The target is phage tail assembly chaperone G from Clostridium tagluense.

Target sequence: MKITLDFITGKDTEGEDIVIQKTFIAKVKSRSVRDAMTLISEVNFDNLTPSDLDKVVSFVTDVYGNKFTVDELYDGLGADLFMSTLTESVEGIINGVSSRLDTFPKE

Starting nanobody (both chains are numbered sequentially): QVQLQESGGGLVQPGGSLRLSCAASGDISGLVVMGWYRQSPGKQRELVATIASKSTTFHVYSVKGRFTISRENAKNAWYLQMNSLKPEDTGVYYCHALFLDVSQSWGQGTQVTVSS

All structures and effects on binding described here are computed, not measured.

The first candidate carries F58Y in CDR2 and is predicted to bind more weakly than the starting nanobody. The binder's Phe58 packs against Ile40, Phe45, Val90 and Glu91 of the target, whereas the tyrosine variant has no reliable pose. This largely nonpolar site may have little room for an added hydroxyl.

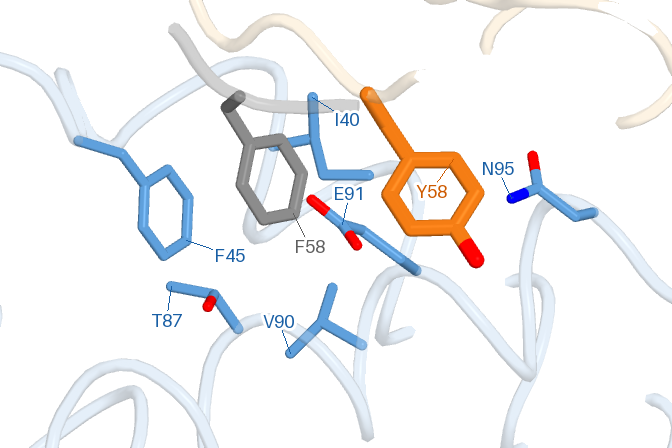
F58Y on the earlier pose near target Ile40, Phe45, Val90 and Glu91, with the old side chain gray, the new one orange and target residues blue. Throughout, dashed lines are the polar contacts of just the one model drawn; the text follows the consensus of the predictions, so the two can differ.

With S55G, also in CDR2, predicted binding is sharply reduced. Ser55 hydrogen-bonds to the backbone of Phe45 in a target loop. Glycine removes the hydroxyl and adds flexibility, either of which could explain why the complex can no longer be modelled with confidence.

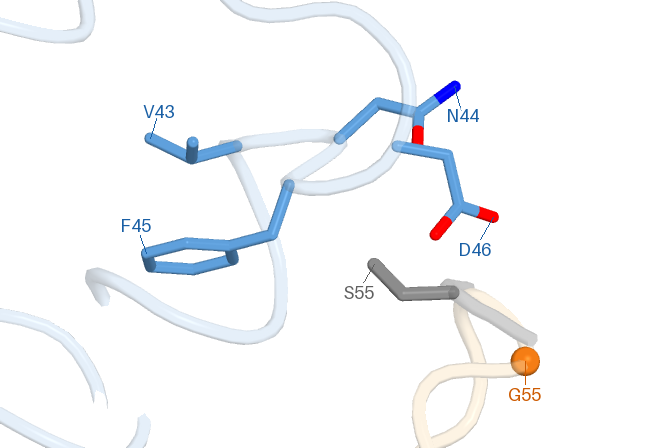
S55G on the earlier pose, beside target residues Val43 to Asp46.

Combining T50S in CDR2 with L100G in CDR3 gives a candidate that ranks far worse. Thr50 only grazes the target's Asn95, while Leu100 rests on Met37. Both replacements remove nonpolar surface and no dependable pose emerges, but their effects cannot be separated.

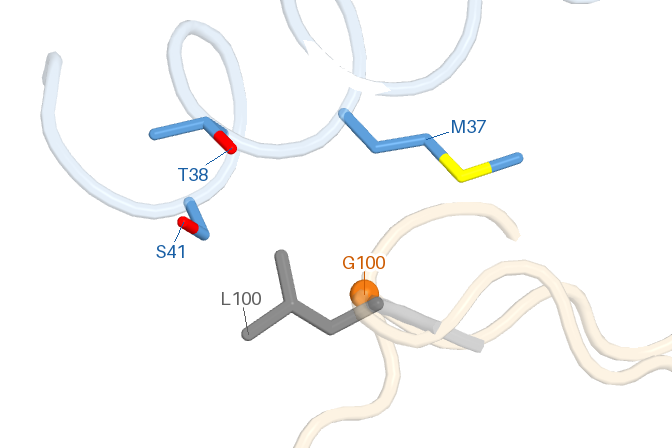
L100G near target Met37, Thr38 and Ser41.

The CDR3 replacement F99D leaves predicted binding essentially unchanged. Either side chain makes only marginal contact with the target's Met37, which probably explains why a charge can stand in for an aromatic ring. A few contacts rearrange elsewhere, and the starting nanobody remains the parent sequence.

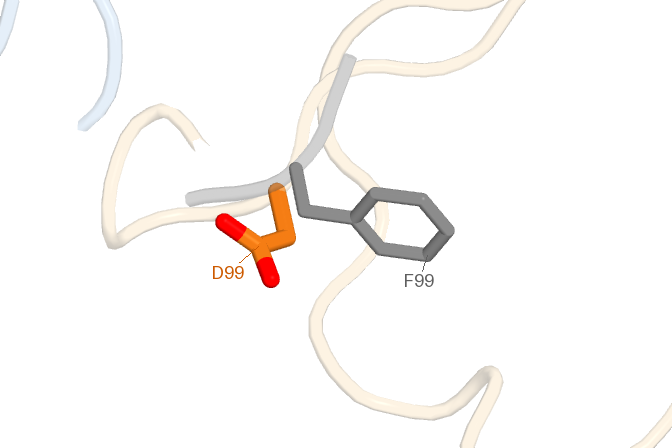
F99D, with no target residue close enough to be drawn.

When T56N is introduced into CDR2, the modelled interface improves. Thr56 hydrogen-bonds to the target's Asp46; in a shifted pose, Asn56 instead bonds to the backbone of Ser41 and Glu42 and packs against Val43 and Asn44. An amide plausibly suits this spot because backbone groups at the end of a helix are often free to accept hydrogen bonds. The shift has apparent costs: binder Tyr37 loses its bond to target Ser98, and binder Glu46 approaches the like-charged Glu91. This candidate becomes the parent sequence.

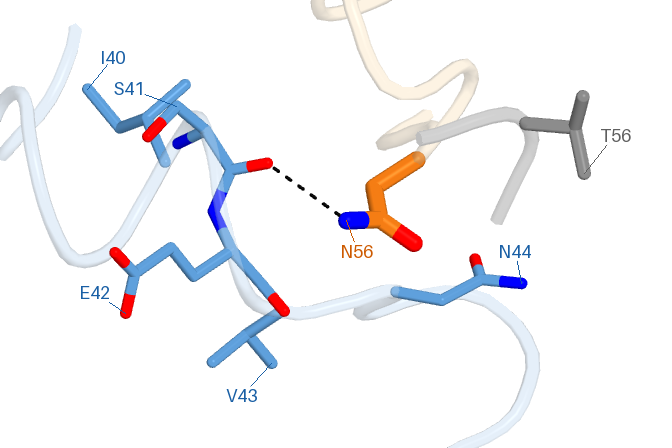
T56N, with the old binder laid onto the new pose, beside target residues Ile40 to Asn44.

The pair V33N in CDR1 and N56V in CDR2 is strongly disfavored by the calculation. In the parent sequence, binder Val33 packs on target Ile40 and Asn56 bonds to the target backbone. The candidate, which has no credible pose, makes the first residue polar and the second nonpolar, so either mismatch could be responsible.

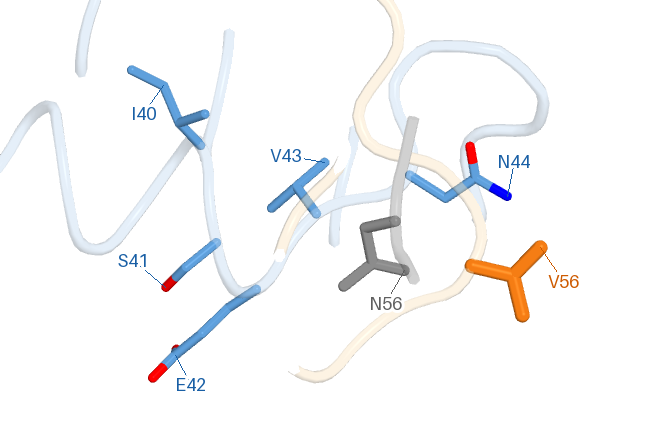
N56V on the earlier pose, near target Ser41, Glu42, Val43 and Asn44.

V102G, in CDR3, ranks worse than the parent sequence. Val102 lies against the target's Arg34, Met37 and Leu101, whereas glycine keeps no steady contact. Packing on target Ile40, Glu91 and Ile94 is also lost elsewhere, so the cost may reflect a looser loop and wider rearrangement as well as the missing side chain.

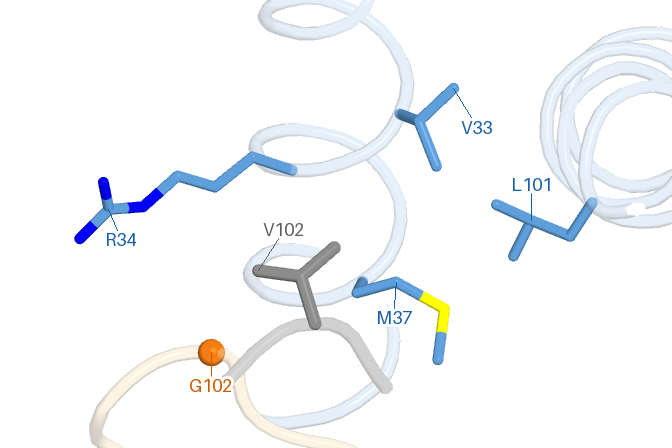
V102G near target Val33, Arg34, Met37 and Leu101.

A candidate with A52S in CDR2 is predicted to bind more tightly. Ala52 packs against the target's Ser41, and serine preserves that contact while adding a hydrogen bond to the same residue's backbone. The hydroxyl seems to find a partner at little cost in bulk. A52S joins T56N in the parent sequence.

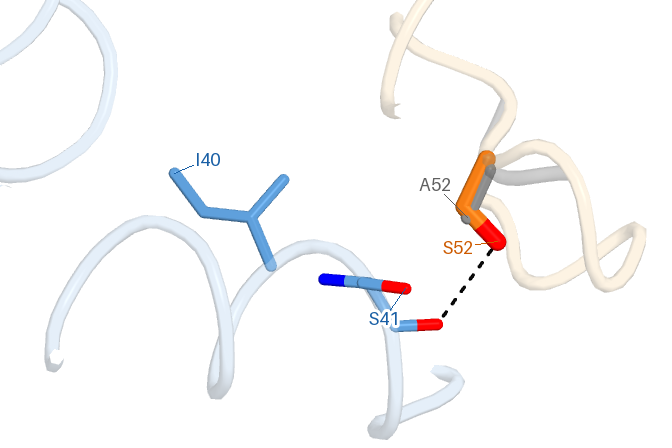
A52S beside target Ile40 and Ser41.

With S52E at the same position, the modelled interface deteriorates severely. Serine's bond and packing at target Ser41 give way to an uncertain pose. Glutamate is probably too long for the space, cannot donate a hydrogen bond to a backbone carbonyl, and would bring negative charge near the target's Glu42.

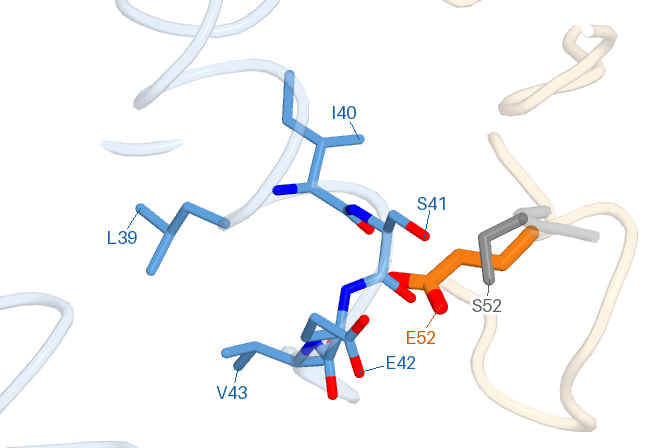
S52E on the earlier pose, near target Ile40, Ser41 and Glu42.

Predicted binding is reduced by V33M in CDR1 together with F58L in CDR2. Methionine keeps the contact that Val33 makes with target Ile40. Leucine, however, touches only Phe45, where Phe58 also reaches Thr87, Val90, Glu91 and Ile94 and hydrogen-bonds through its backbone to Asp46. These losses point to position 58, although the pairing leaves that unproven.

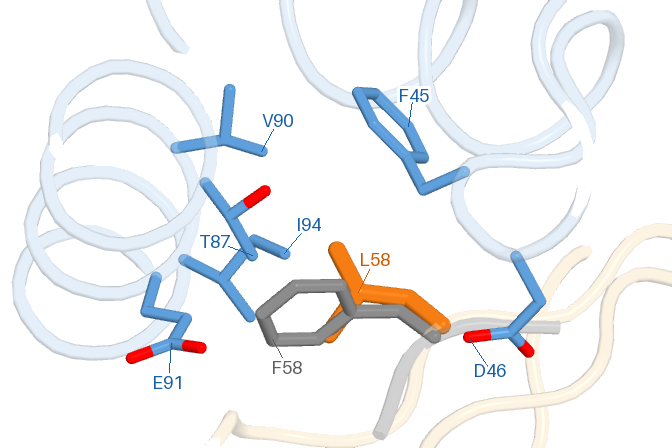
F58L among target Phe45, Asp46, Thr87, Val90, Glu91 and Ile94.

The CDR2 replacement T57H ranks far worse. Thr57 hydrogen-bonds to the target's Asn44 and Asp46, and its backbone pairs with that of Phe45 and Asp46. With histidine the pose shifts, leaving this position only a glancing contact with Asp46. The bulkier ring likely prevents the close approach that backbone pairing requires.

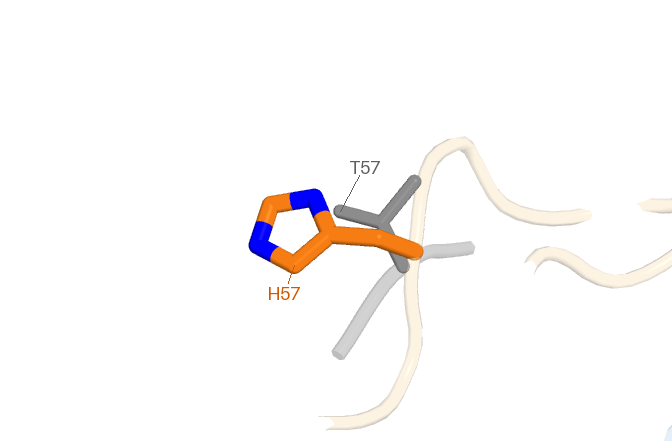
T57H, with the old binder laid onto the new pose and no target residue close enough to be drawn.

The candidate combining V32K in CDR1 with V102Q in CDR3 is favored by the calculation. Val32 only brushes the target's Met37 and Ser41, whereas the longer lysine hydrogen-bonds to Thr38 and packs on Ser41. Gln102 gives up valine's packing on Arg34, Met37, Leu101 and Phe104, retaining only a faint contact with Arg34, so that packing appears dispensable here. The pose also shifts, and binder Glu46 no longer sits close to target Glu91. Neither replacement can be credited alone, and both enter the parent sequence.

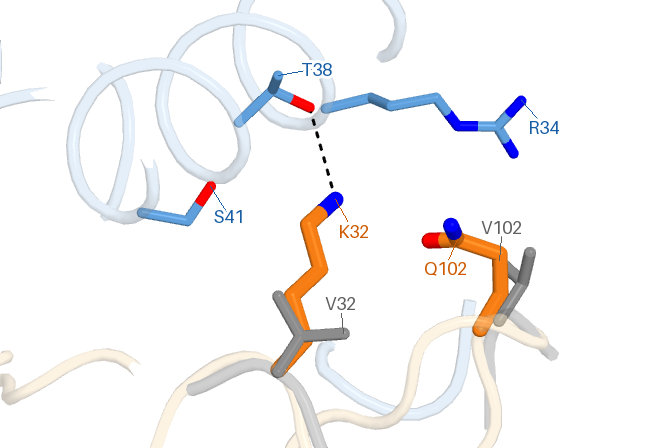
V32K and V102Q, with the old binder laid onto the new pose, near target Arg34, Thr38 and Ser41.

Introducing N56G and F58I together in CDR2 yields a candidate predicted to bind much more weakly. The amide that bonds to the backbone of target Ser41 and Glu42 is removed, as is the ring that spans Ile40, Phe45, Thr87, Val90 and Glu91. No reliable pose remains, and either loss might account for this.

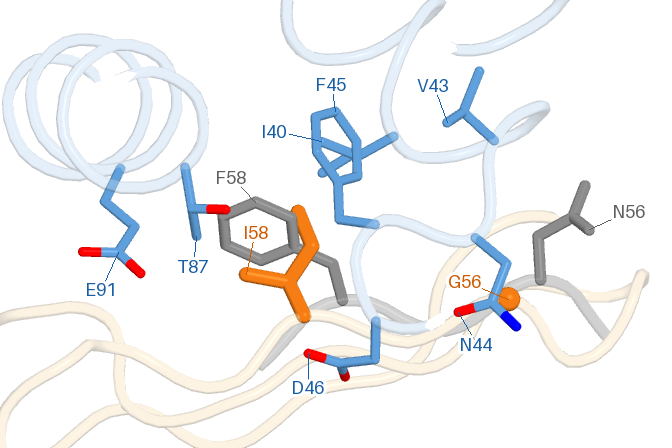
N56G and F58I near target Ile40, Val43, Asn44, Phe45 and Glu91.

F58Y, now made in the current parent sequence, is heavily disfavored by the calculation. Tyrosine still packs on the target's Ile40, Phe45 and Glu91, and hydrogen-bonds to Glu91 and, through its backbone, to Asp46. It loses Thr87 and Val90, however, and binder Tyr61 leaves target Glu88. The new bonds apparently do not compensate for a poorer fit of the ring.

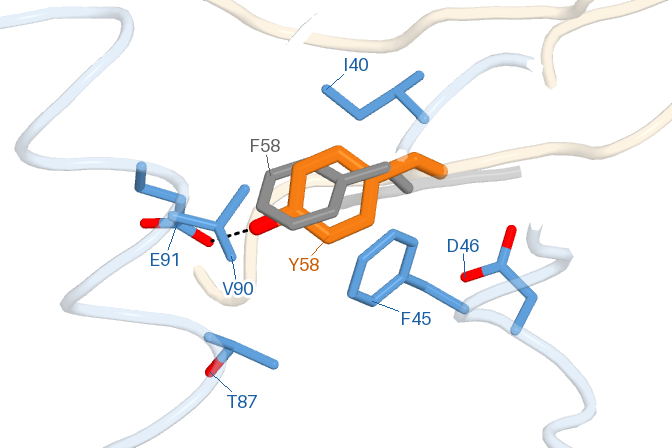
F58Y among target Ile40, Phe45, Asp46, Thr87, Val90 and Glu91.

Under F58P, predicted binding is greatly reduced. The binder loses phenylalanine's broad packing between the target's Phe45 loop and Val90 helix, and its placement becomes uncertain. Proline is too small to fill that site and may also distort the backbone next to binder Thr57.

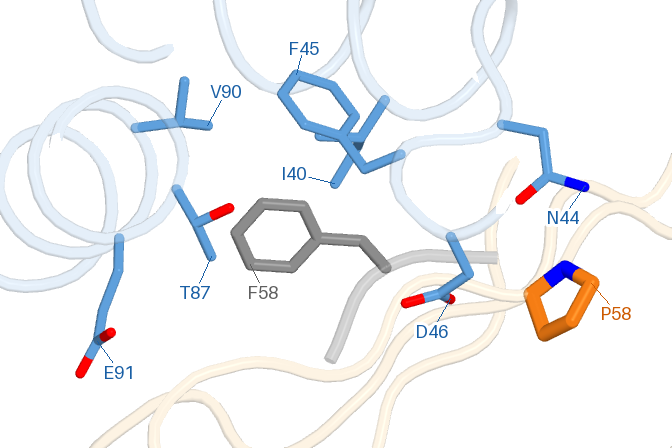
F58P on the earlier pose, near target Ile40, Phe45, Thr87, Val90 and Glu91.

The CDR2 pair S52R and N56A ranks far worse than the parent sequence. Ser52 and Asn56 both hydrogen-bond to the backbone of target Ser41, and without them no convincing pose is found. Arginine may crowd the site, as glutamate seems to, and alanine has no side-chain donor, but the two effects are not distinguished.

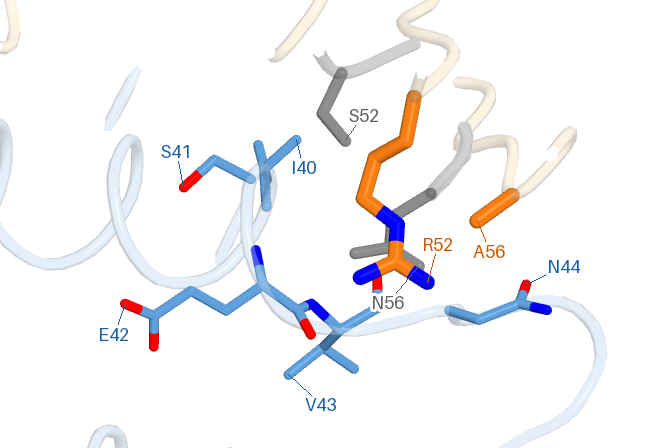
S52R and N56A near target residues Ile40 to Asn44.

The best design overall carries V32K, A52S, T56N and V102Q. It has a confidently modelled interface and is predicted to bind far more tightly than the starting nanobody.

Final sequence: QVQLQESGGGLVQPGGSLRLSCAASGDISGLKVMGWYRQSPGKQRELVATISSKSNTFHVYSVKGRFTISRENAKNAWYLQMNSLKPEDTGVYYCHALFLDQSQSWGQGTQVTVSS

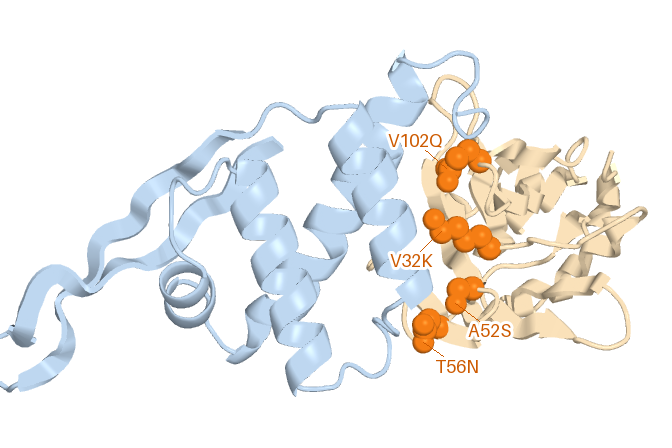
The whole final complex, with the target pale blue, the binder pale orange and side chains that differ from the start as orange spheres.

Against this target, the predictions favor an interface centred on CDR2. Binder position 58 calls for phenylalanine, whose ring covers the target's Ile40, Phe45, Thr87, Val90 and Glu91. The target stretch from Ser41 to Asp46 is best met by compact hydrogen-bonding residues: serine at 52, asparagine at 56 and threonine at 57, with serine preferred to glycine at 55. Around this core, binder Lys54 forms a salt bridge with target Glu42, and binder Val33 and Leu98 provide nonpolar packing on Met37. Lys32, which reaches target Thr38, is favored in combination with Gln102, while position 99 tolerates aspartate in the starting design.

The calculations argue against long charged side chains at 52, histidine at 57, glycine at 55 or 102, and tyrosine or proline at 58. Leucine or isoleucine at 58 and loss of the amide at 56 also look unfavorable, though these appear only alongside other replacements.